# Side-chain swaps in a minibinder against an iron-sulfur cluster assembly accessory protein

The target is an iron-sulfur cluster assembly accessory protein from Armatimonadota.

Target sequence: MSEMTLDRNIETTPSIVTLTPAAISQVRYLLQKKGNPALGLRLGVKGGGCSGLSYVMNLEENPTEKDHTYEVEGVRVFVDKKSATFLEGVTLDYSTRNLLEGGWVWSNPNAARGCGCGTSFTPK

Starting binder sequence: SSYYEYLKALFEKKVPDYADAAMDILNRIGFKPVEESDEDDAEWFADIMVALMSDLGLSEEEKEDLKEKFEEVFREFWKELKSS

Backbone model:
């Protein structure tokens, strides 16, 4: 009898940050614009920003041993292990309704507070 | 864990006025020193520590001084772990 549950394409590490279909589409667009579909999306956190911590996004060719790595619909995602506690359960979306603000939308259940700009947060 | 006791001792030696706050932050963020980080991450952890101490009303000069001292603590901590 077939399993009716969603198969997440998990190899060894479950998804840490969830990418919406709109976010996946935008990442794929950026990869094609750069002409290098082998790049993956690095997600992380750093100190700074208006609410204490800031999200980090980069397109990078290779993960390191310090990354959790997973794949969603052909997009490789690298989440650096030291940042993972801050990012677990985060949803990354993209919305054309907010083009003036860069389009990326972060929903973070681990945040006690976000800033008005949407690119930083205070952890719980 | 014995590494938490060693790390606390390093903070008490280097930044006695902030050692308890530093350890509270490490416990809150679930710090796991062995498999997830090494000495190359010391600056990142120092930045995180200073950022999460924002409620202490630190001046920019105090933040920079603490960042340097926290970075030294983390580098010493991981250097010792590697040598054992």
């Amino acid at each position: 009898m077939s399993e009716m549950t969603l198969d997440r394409n998990i190899e060894t590490t479950p998804s840490i940050v969830t990418l919406t279909p709109a976010a996946i589409s935008q990442v794929r667009y950026l990869l094609q614009k750069k002409g290098n579909p082998a790049l993956g999306l690095r997600l992380g956190v750093k100190g700074g920003g208006c609410s204490g911590l800031s999200y980090v996004m980069n397109l990078e060719e290779n993960p390191t041993e310090k990354d959790h790595t997973y794949e969603v619909e052909g997009v490789r995602v690298f989440v650096d292990k030291k940042s993972a506690t801050f990012l677990e359960g985060v949803t990354l979306d993209y919305s054309t309704r907010n083009l003036l603000e860069g389009g990326w939308v972060w929903s973070n259940p681990n945040a006690a507070r976000g800033c008005g700009c949407g690119t930083s947060f205070t952890p719980k | 864990s014995s590494y938490y006791e060693y790390l606390k001792a390093l903070f008490e030696k280097k930044v006695p006025d902030y050692a308890d706050a530093a350890m509270d932050i490490l416990n809150r963020i679930g710090f796991k020193p062995v498999e997830e980080s090494d000495e190359d991450d010391a600056e990142w952890f120092a930045d995180i520590m200073v950022a999460l101490m924002s409620d202490l009303g630190l001046s920019e000069e105090e933040k920079e001084d603490l960042k340097e001292k926290f970075e030294e603590v983390f580098r010493e901590f991981w250097k010792e772990l590697k040598s054992s």

Every structure described here, and every gain, loss or lack of change in binding, is a computational estimate rather than a measurement.

(1) The first variant applies p.Phe31Met to the starting binder, at a helix 3 position with no steady target contact. The swap seems to help predicted binding, and the variant becomes the template, the design on which further swaps are made. Met31 also lacks a steady contact, but binder Pro33 now rests against target Lys82, while binder Trp44 loses its contact with target Phe86. The benefit may be indirect, through a change in how helix 3 settles.

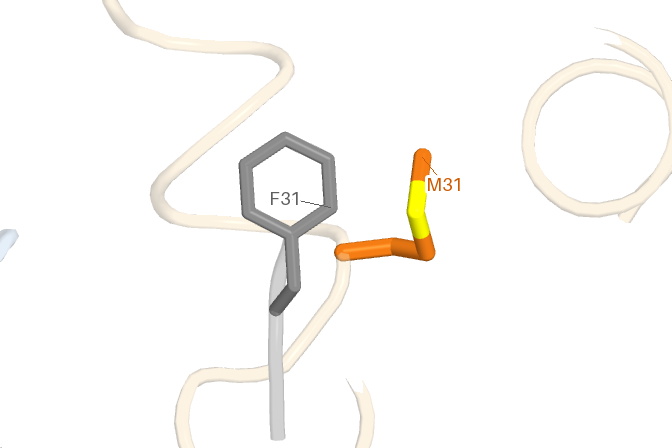
Close-up of p.Phe31Met, with the old side chain gray and the new one orange; target residues, blue in close-ups, are too distant to be drawn here. Here and below, any dashes link polar atoms that lie close in one sampled model; the description keeps to bonds found in a majority of the models.

(2) The swap p.Glu36Tyr replaces a helix 3 glutamate that grazes target Lys66 and Lys81. Under this variant, interaction with the target is predicted to be strongly disfavoured. Tyr36 lies against target Lys82, which loses its contacts with binder Pro33 and Phe45, while binder Met31 and Trp44 gain contact with target Phe86. The bulky ring probably disrupts the packing around Lys82, and the template keeps Glu36.

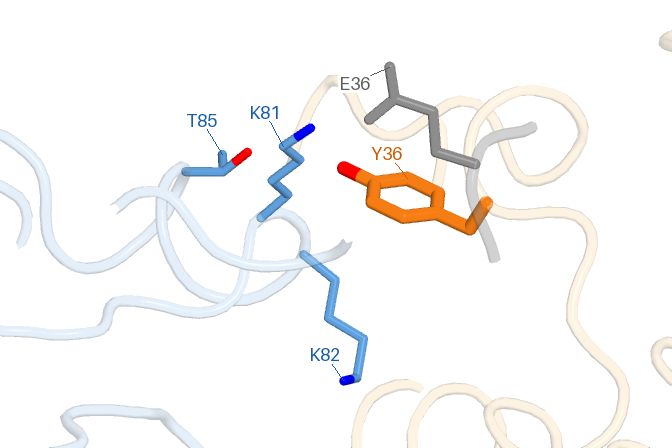
The p.Glu36Tyr swap beside target Lys81, Lys82 and Thr85.

(3) In helix 4, p.Asp41Leu replaces an aspartate that forms salt bridges with target Lys66 and Lys82 and also packs against the latter. The modelled complex appears far less stable than that of the template. Leu41 cannot be placed reliably, so its contacts are unknown. Leucine is close to aspartate in size but cannot pair with a lysine's charge, which makes the lost salt bridges the likely cause.

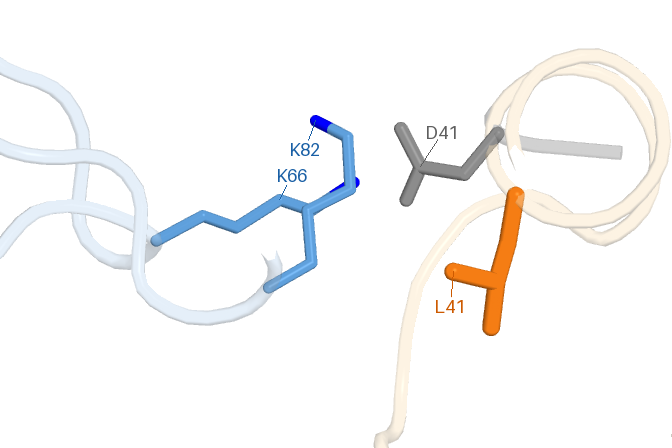
The p.Asp41Leu swap with target Lys66 and Lys82.

(4) The variant p.Arg28Lys/p.Leu52Trp changes Arg28 in helix 2, which lightly touches target Thr85 and Pro123, and Leu52 in helix 4, which sits against target Leu53, Phe86 and Pro123. Predicted binding drops, and neither swap is kept. Lys28 forms a hydrogen bond to the backbone of target Lys124, Trp52 retains Phe86 and Pro123 but loses Leu53, and binder Trp44 gains packing against target Val45. Tryptophan may fit this nonpolar patch less well than leucine, although the effects of the two swaps cannot be separated.

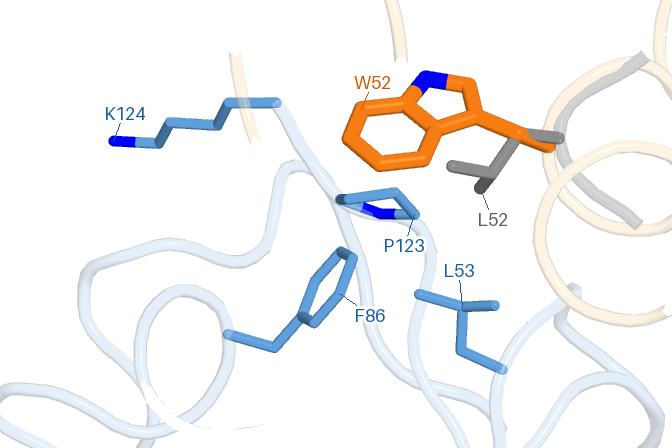
The p.Leu52Trp swap among target Leu53, Phe86, Pro123 and Lys124.

(5) The swap p.Trp44Gln replaces a helix 4 tryptophan that hydrogen-bonds to the backbone of target Val45 and leans on target Lys82. If it is applied, binding is expected to go down sharply. The model gives no dependable position for Gln44. Glutamine can donate a hydrogen bond, so the loss suggests that the size and rigid shape of the indole ring also matter.

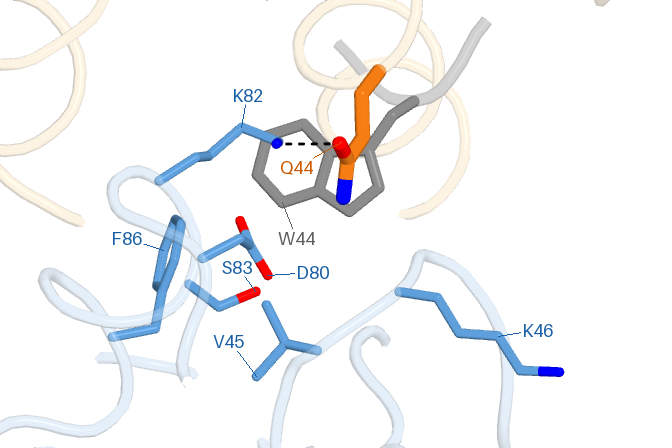
The p.Trp44Gln swap with target Val45, Lys46, Asp80, Lys82, Ser83 and Phe86.

(6) The swap p.Arg28Glu reverses the charge of the helix 2 residue that brushes target Thr85 and Pro123. What it produces is essentially unaltered predicted binding, and the template keeps Arg28. Glu28 makes only glancing contact with target Thr85, Pro123 and Lys124, so charge appears to count for little at this peripheral position.

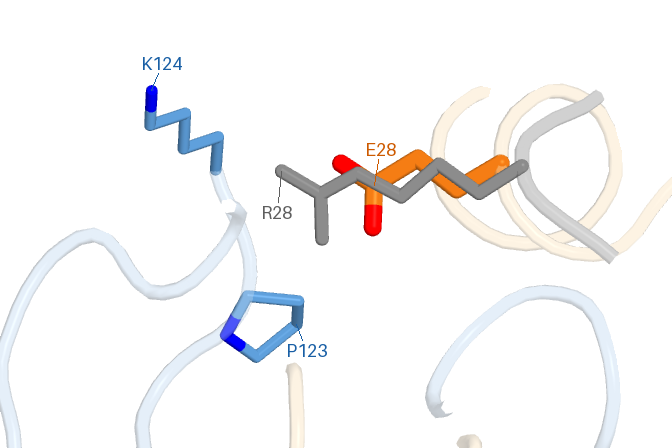
The p.Arg28Glu swap near target Pro123 and Lys124.

(7) With p.Trp44Glu, an acidic side chain replaces the indole that meets target Val45 and Lys82. The swap seems to hurt predicted binding severely, and the placement of Glu44 is uncertain. Although lysines lie nearby on the target, a carboxylate can neither donate a hydrogen bond to the backbone nor supply a broad packing surface, which probably outweighs any charge attraction.

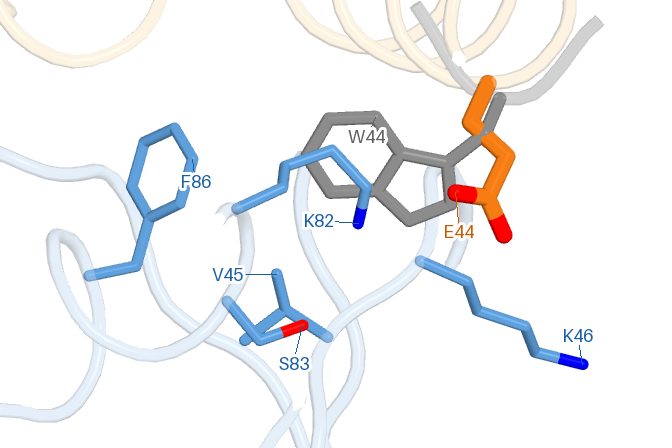
The p.Trp44Glu swap with target Val45, Lys46, Lys82, Ser83 and Phe86.

(8) The variant p.Pro33Trp/p.Ile48Trp alters Pro33 in helix 3, which contacts target Lys82, and Ile48 in helix 4, which contacts target Lys46. Interaction with the target is computed to be heavily disfavoured, and both swaps are dropped. Neither tryptophan takes up a trustworthy position. Crowding at the interface is a plausible cause, but it cannot be assigned to either site alone.

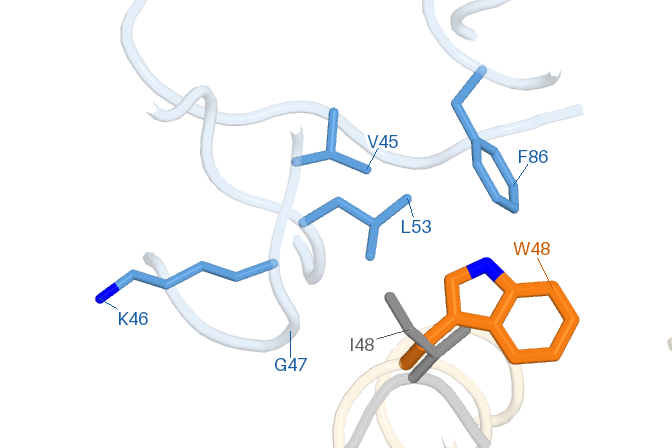
The p.Ile48Trp swap with target Val45, Lys46, Gly47, Leu53 and Phe86.

(9) The swap p.Glu36Gln removes the charge from the helix 3 residue that skims target Lys66 and Lys81. The modelled complex appears about as stable as that of the template, which stays unchanged. Gln36 keeps the same faint contacts. The charge therefore seems dispensable, and the earlier loss with tyrosine more likely reflects its bulk.

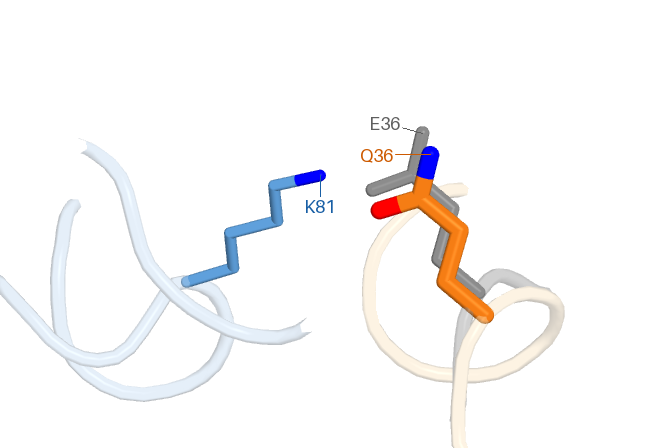
The p.Glu36Gln swap next to target Lys81.

(10) The swap p.Trp44His puts a smaller aromatic ring in place of the tryptophan that bonds to the target's Val45 backbone and packs against its Lys82. Predicted binding drops steeply, and no reliable geometry emerges for His44. A ring bearing a hydrogen-bond donor is apparently not enough. Together with the glutamine and glutamate results, this suggests that the site needs the full reach and surface of tryptophan.

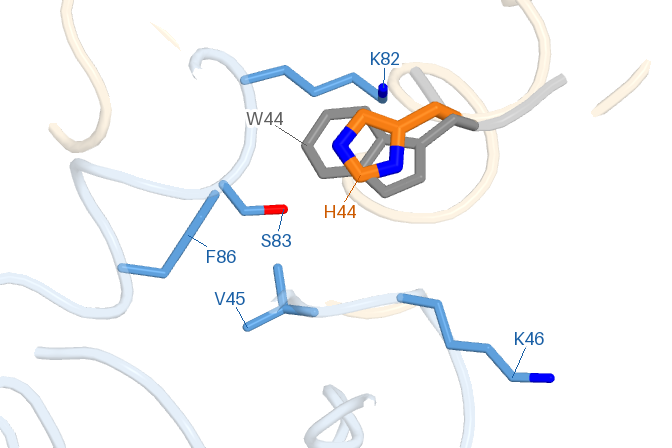
The p.Trp44His swap with target Val45, Lys46, Lys82, Ser83 and Phe86.

(11) In helix 4, p.Ile48Met exchanges a branched side chain lying against target Lys46 for a longer, more flexible one. With this swap, binding is expected to stay roughly flat, and Ile48 is retained. Met48 reaches target Leu53 and Phe86 as well as Lys46. The wider contact brings no evident benefit, perhaps because holding a flexible chain in place has its own cost.

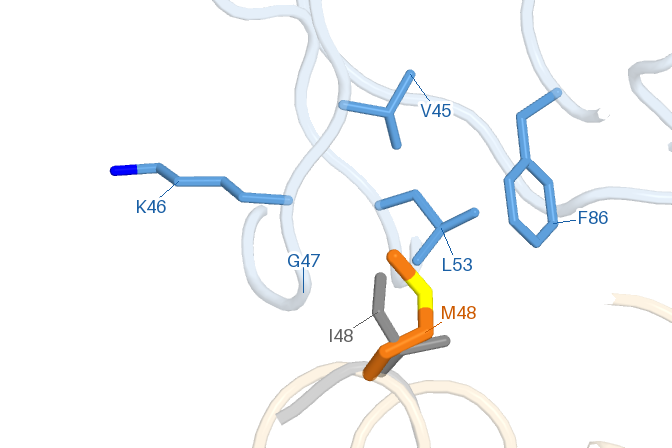
The p.Ile48Met swap with target Val45, Lys46, Gly47, Leu53 and Phe86.

(12) The swap p.Pro33Val replaces the helix 3 proline that rests on target Lys82. It produces tighter predicted binding, and this variant becomes the template, carrying both Met31 and Val33. Valine packs against the same lysine, so the contacts do not explain the gain. Restoring a backbone amide hydrogen while keeping a compact nonpolar side chain may suit the helix better.

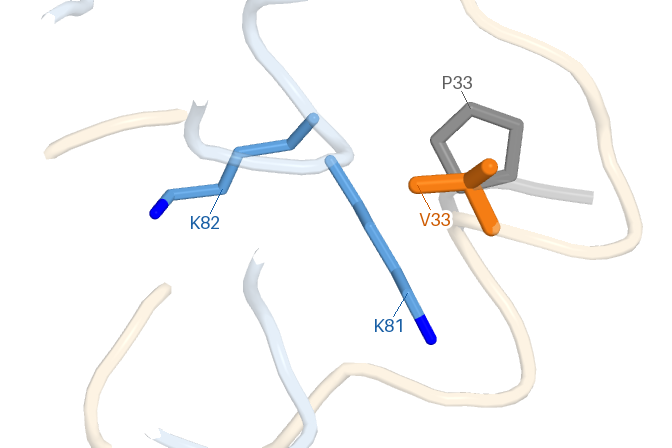
The p.Pro33Val swap beside target Lys81 and Lys82.

(13) The swap p.Leu81Ile falls in binder helix 5, at a residue with no lasting target contact. It seems not to matter for predicted binding and is not carried forward. Ile81 likewise stays off the target, consistent with a conservative change outside the interface.

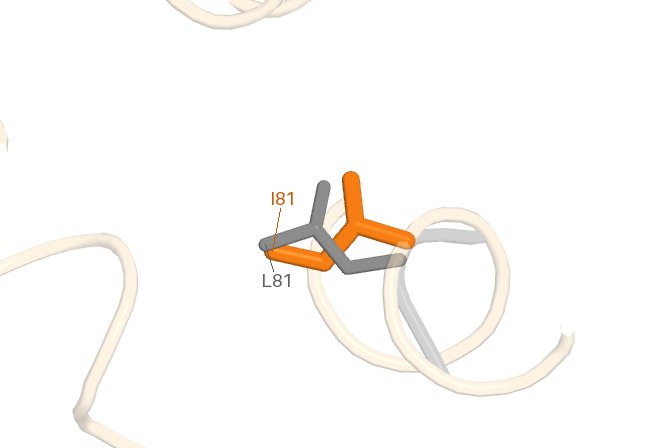
The p.Leu81Ile swap, with no target residue near enough to be drawn.

(14) In helix 4, p.Ala51Lys lengthens a residue that sits against target Gly47 and Gly52. Under this variant, interaction with the target is predicted to be disfavoured, and Ala51 stays. Lys51 touches the same glycines and also target Gly48. Glycines let a partner approach the backbone closely, so a methyl group probably fits where a long, charged chain is awkward.

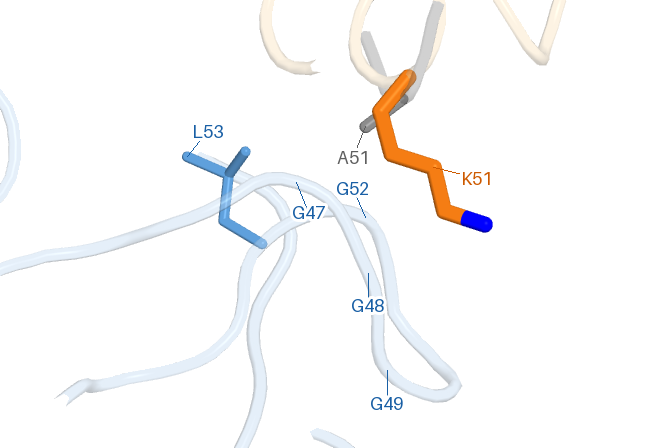
The p.Ala51Lys swap with target Gly47, Gly48, Gly49, Gly52 and Leu53.

(15) The variant p.Asp38Ala/p.Ala51Arg changes a loop aspartate that forms a salt bridge with target Lys66, along with the alanine facing target Gly47 and Gly52. Carrying both swaps, the modelled complex appears much less stable than that of the template. Ala38 scarcely reaches Lys66, and Arg51 lies against target Gly47, Gly48 and Gly52. The lost salt bridge and the bulk against the glycines may both contribute, in proportions that this variant cannot reveal.

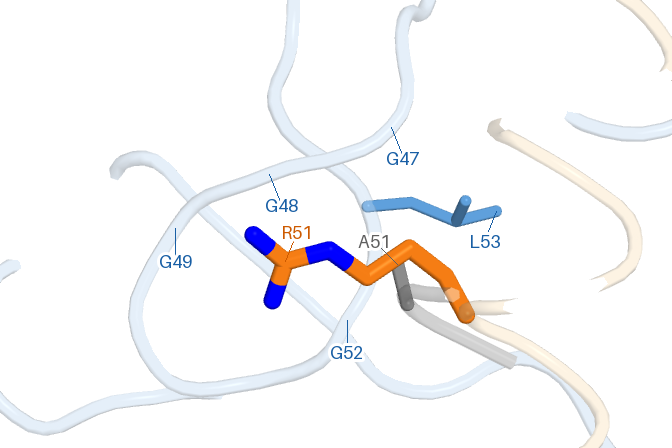
The p.Ala51Arg swap with target Gly47, Gly48, Gly49, Gly52 and Leu53.

(16) The variant p.Ala21Pro/p.Phe45Tyr changes Ala21 in helix 2, which has no steady target contact, and Phe45 in helix 4, which packs against target Lys82. Predicted binding rises, and both swaps enter the template. Pro21 stays off the target and Tyr45 remains on Lys82, while binder Arg28 gains packing against target Thr85 and Phe86, and binder Val33 against target Lys81. A more polar ring may suit the lysine, or proline may reposition helix 2, but neither swap can be credited alone.

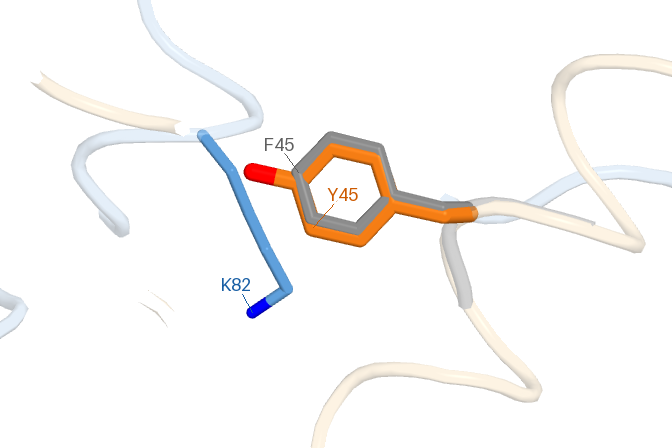
The p.Phe45Tyr swap beside target Lys82.

(17) The swap p.Tyr3Arg replaces a helix 1 tyrosine that makes no persistent contact with the target. If it is applied, binding is expected to stay about level, and the template keeps Tyr3. Arg3 does not engage the target either, which probably explains why so large a chemical change is tolerated.

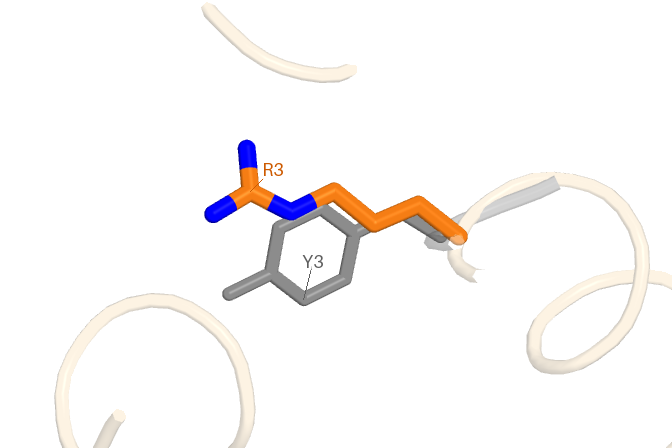
The p.Tyr3Arg swap, with no target residue within drawing range.

The best design overall is variant 16, which carries p.Ala21Pro/p.Phe31Met/p.Pro33Val/p.Phe45Tyr. It is predicted to bind far better than the starting binder, and its interface is modelled with confidence.

Final binder sequence: SSYYEYLKALFEKKVPDYADPAMDILNRIGMKVVEESDEDDAEWYADIMVALMSDLGLSEEEKEDLKEKFEEVFREFWKELKSS

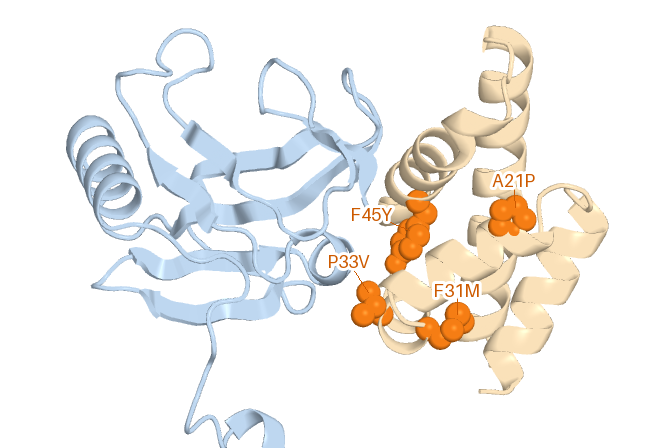
The whole final complex, with the target pale blue, the binder pale orange and the side chains that differ from the start shown as orange spheres.

The predictions favour a binder that meets the target's lysines with both charge and packing. Binder Asp41 forms salt bridges with target Lys66 and Lys82, supported by binder Asp38 at Lys66, although Asp38 is never tested alone. Binder Ile29, Val33, Trp44 and Tyr45 surround target Lys82, with a compact nonpolar residue favoured at position 33 and an aromatic ring retained at 45. Position 44 appears to need tryptophan, which combines this packing with a hydrogen bond to the backbone of target Val45.

Further along helix 4, the predictions favour nonpolar side chains of modest size: isoleucine or methionine at 48 against target Lys46, alanine at 51 against the target's glycines, and leucine at 52 against target Leu53, Phe86 and Pro123. Off the contact surface, methionine is preferred to phenylalanine at binder position 31, whereas the swaps at 3 and 81 make little difference, as does altering the charge at 28 or 36. The binder changes to avoid are loss of the acid at 41, smaller polar residues at 44, a bulky ring at 36 and long basic side chains at 51. Tryptophan at 33, 48 or 52 is also suspect, though that evidence comes only from paired swaps.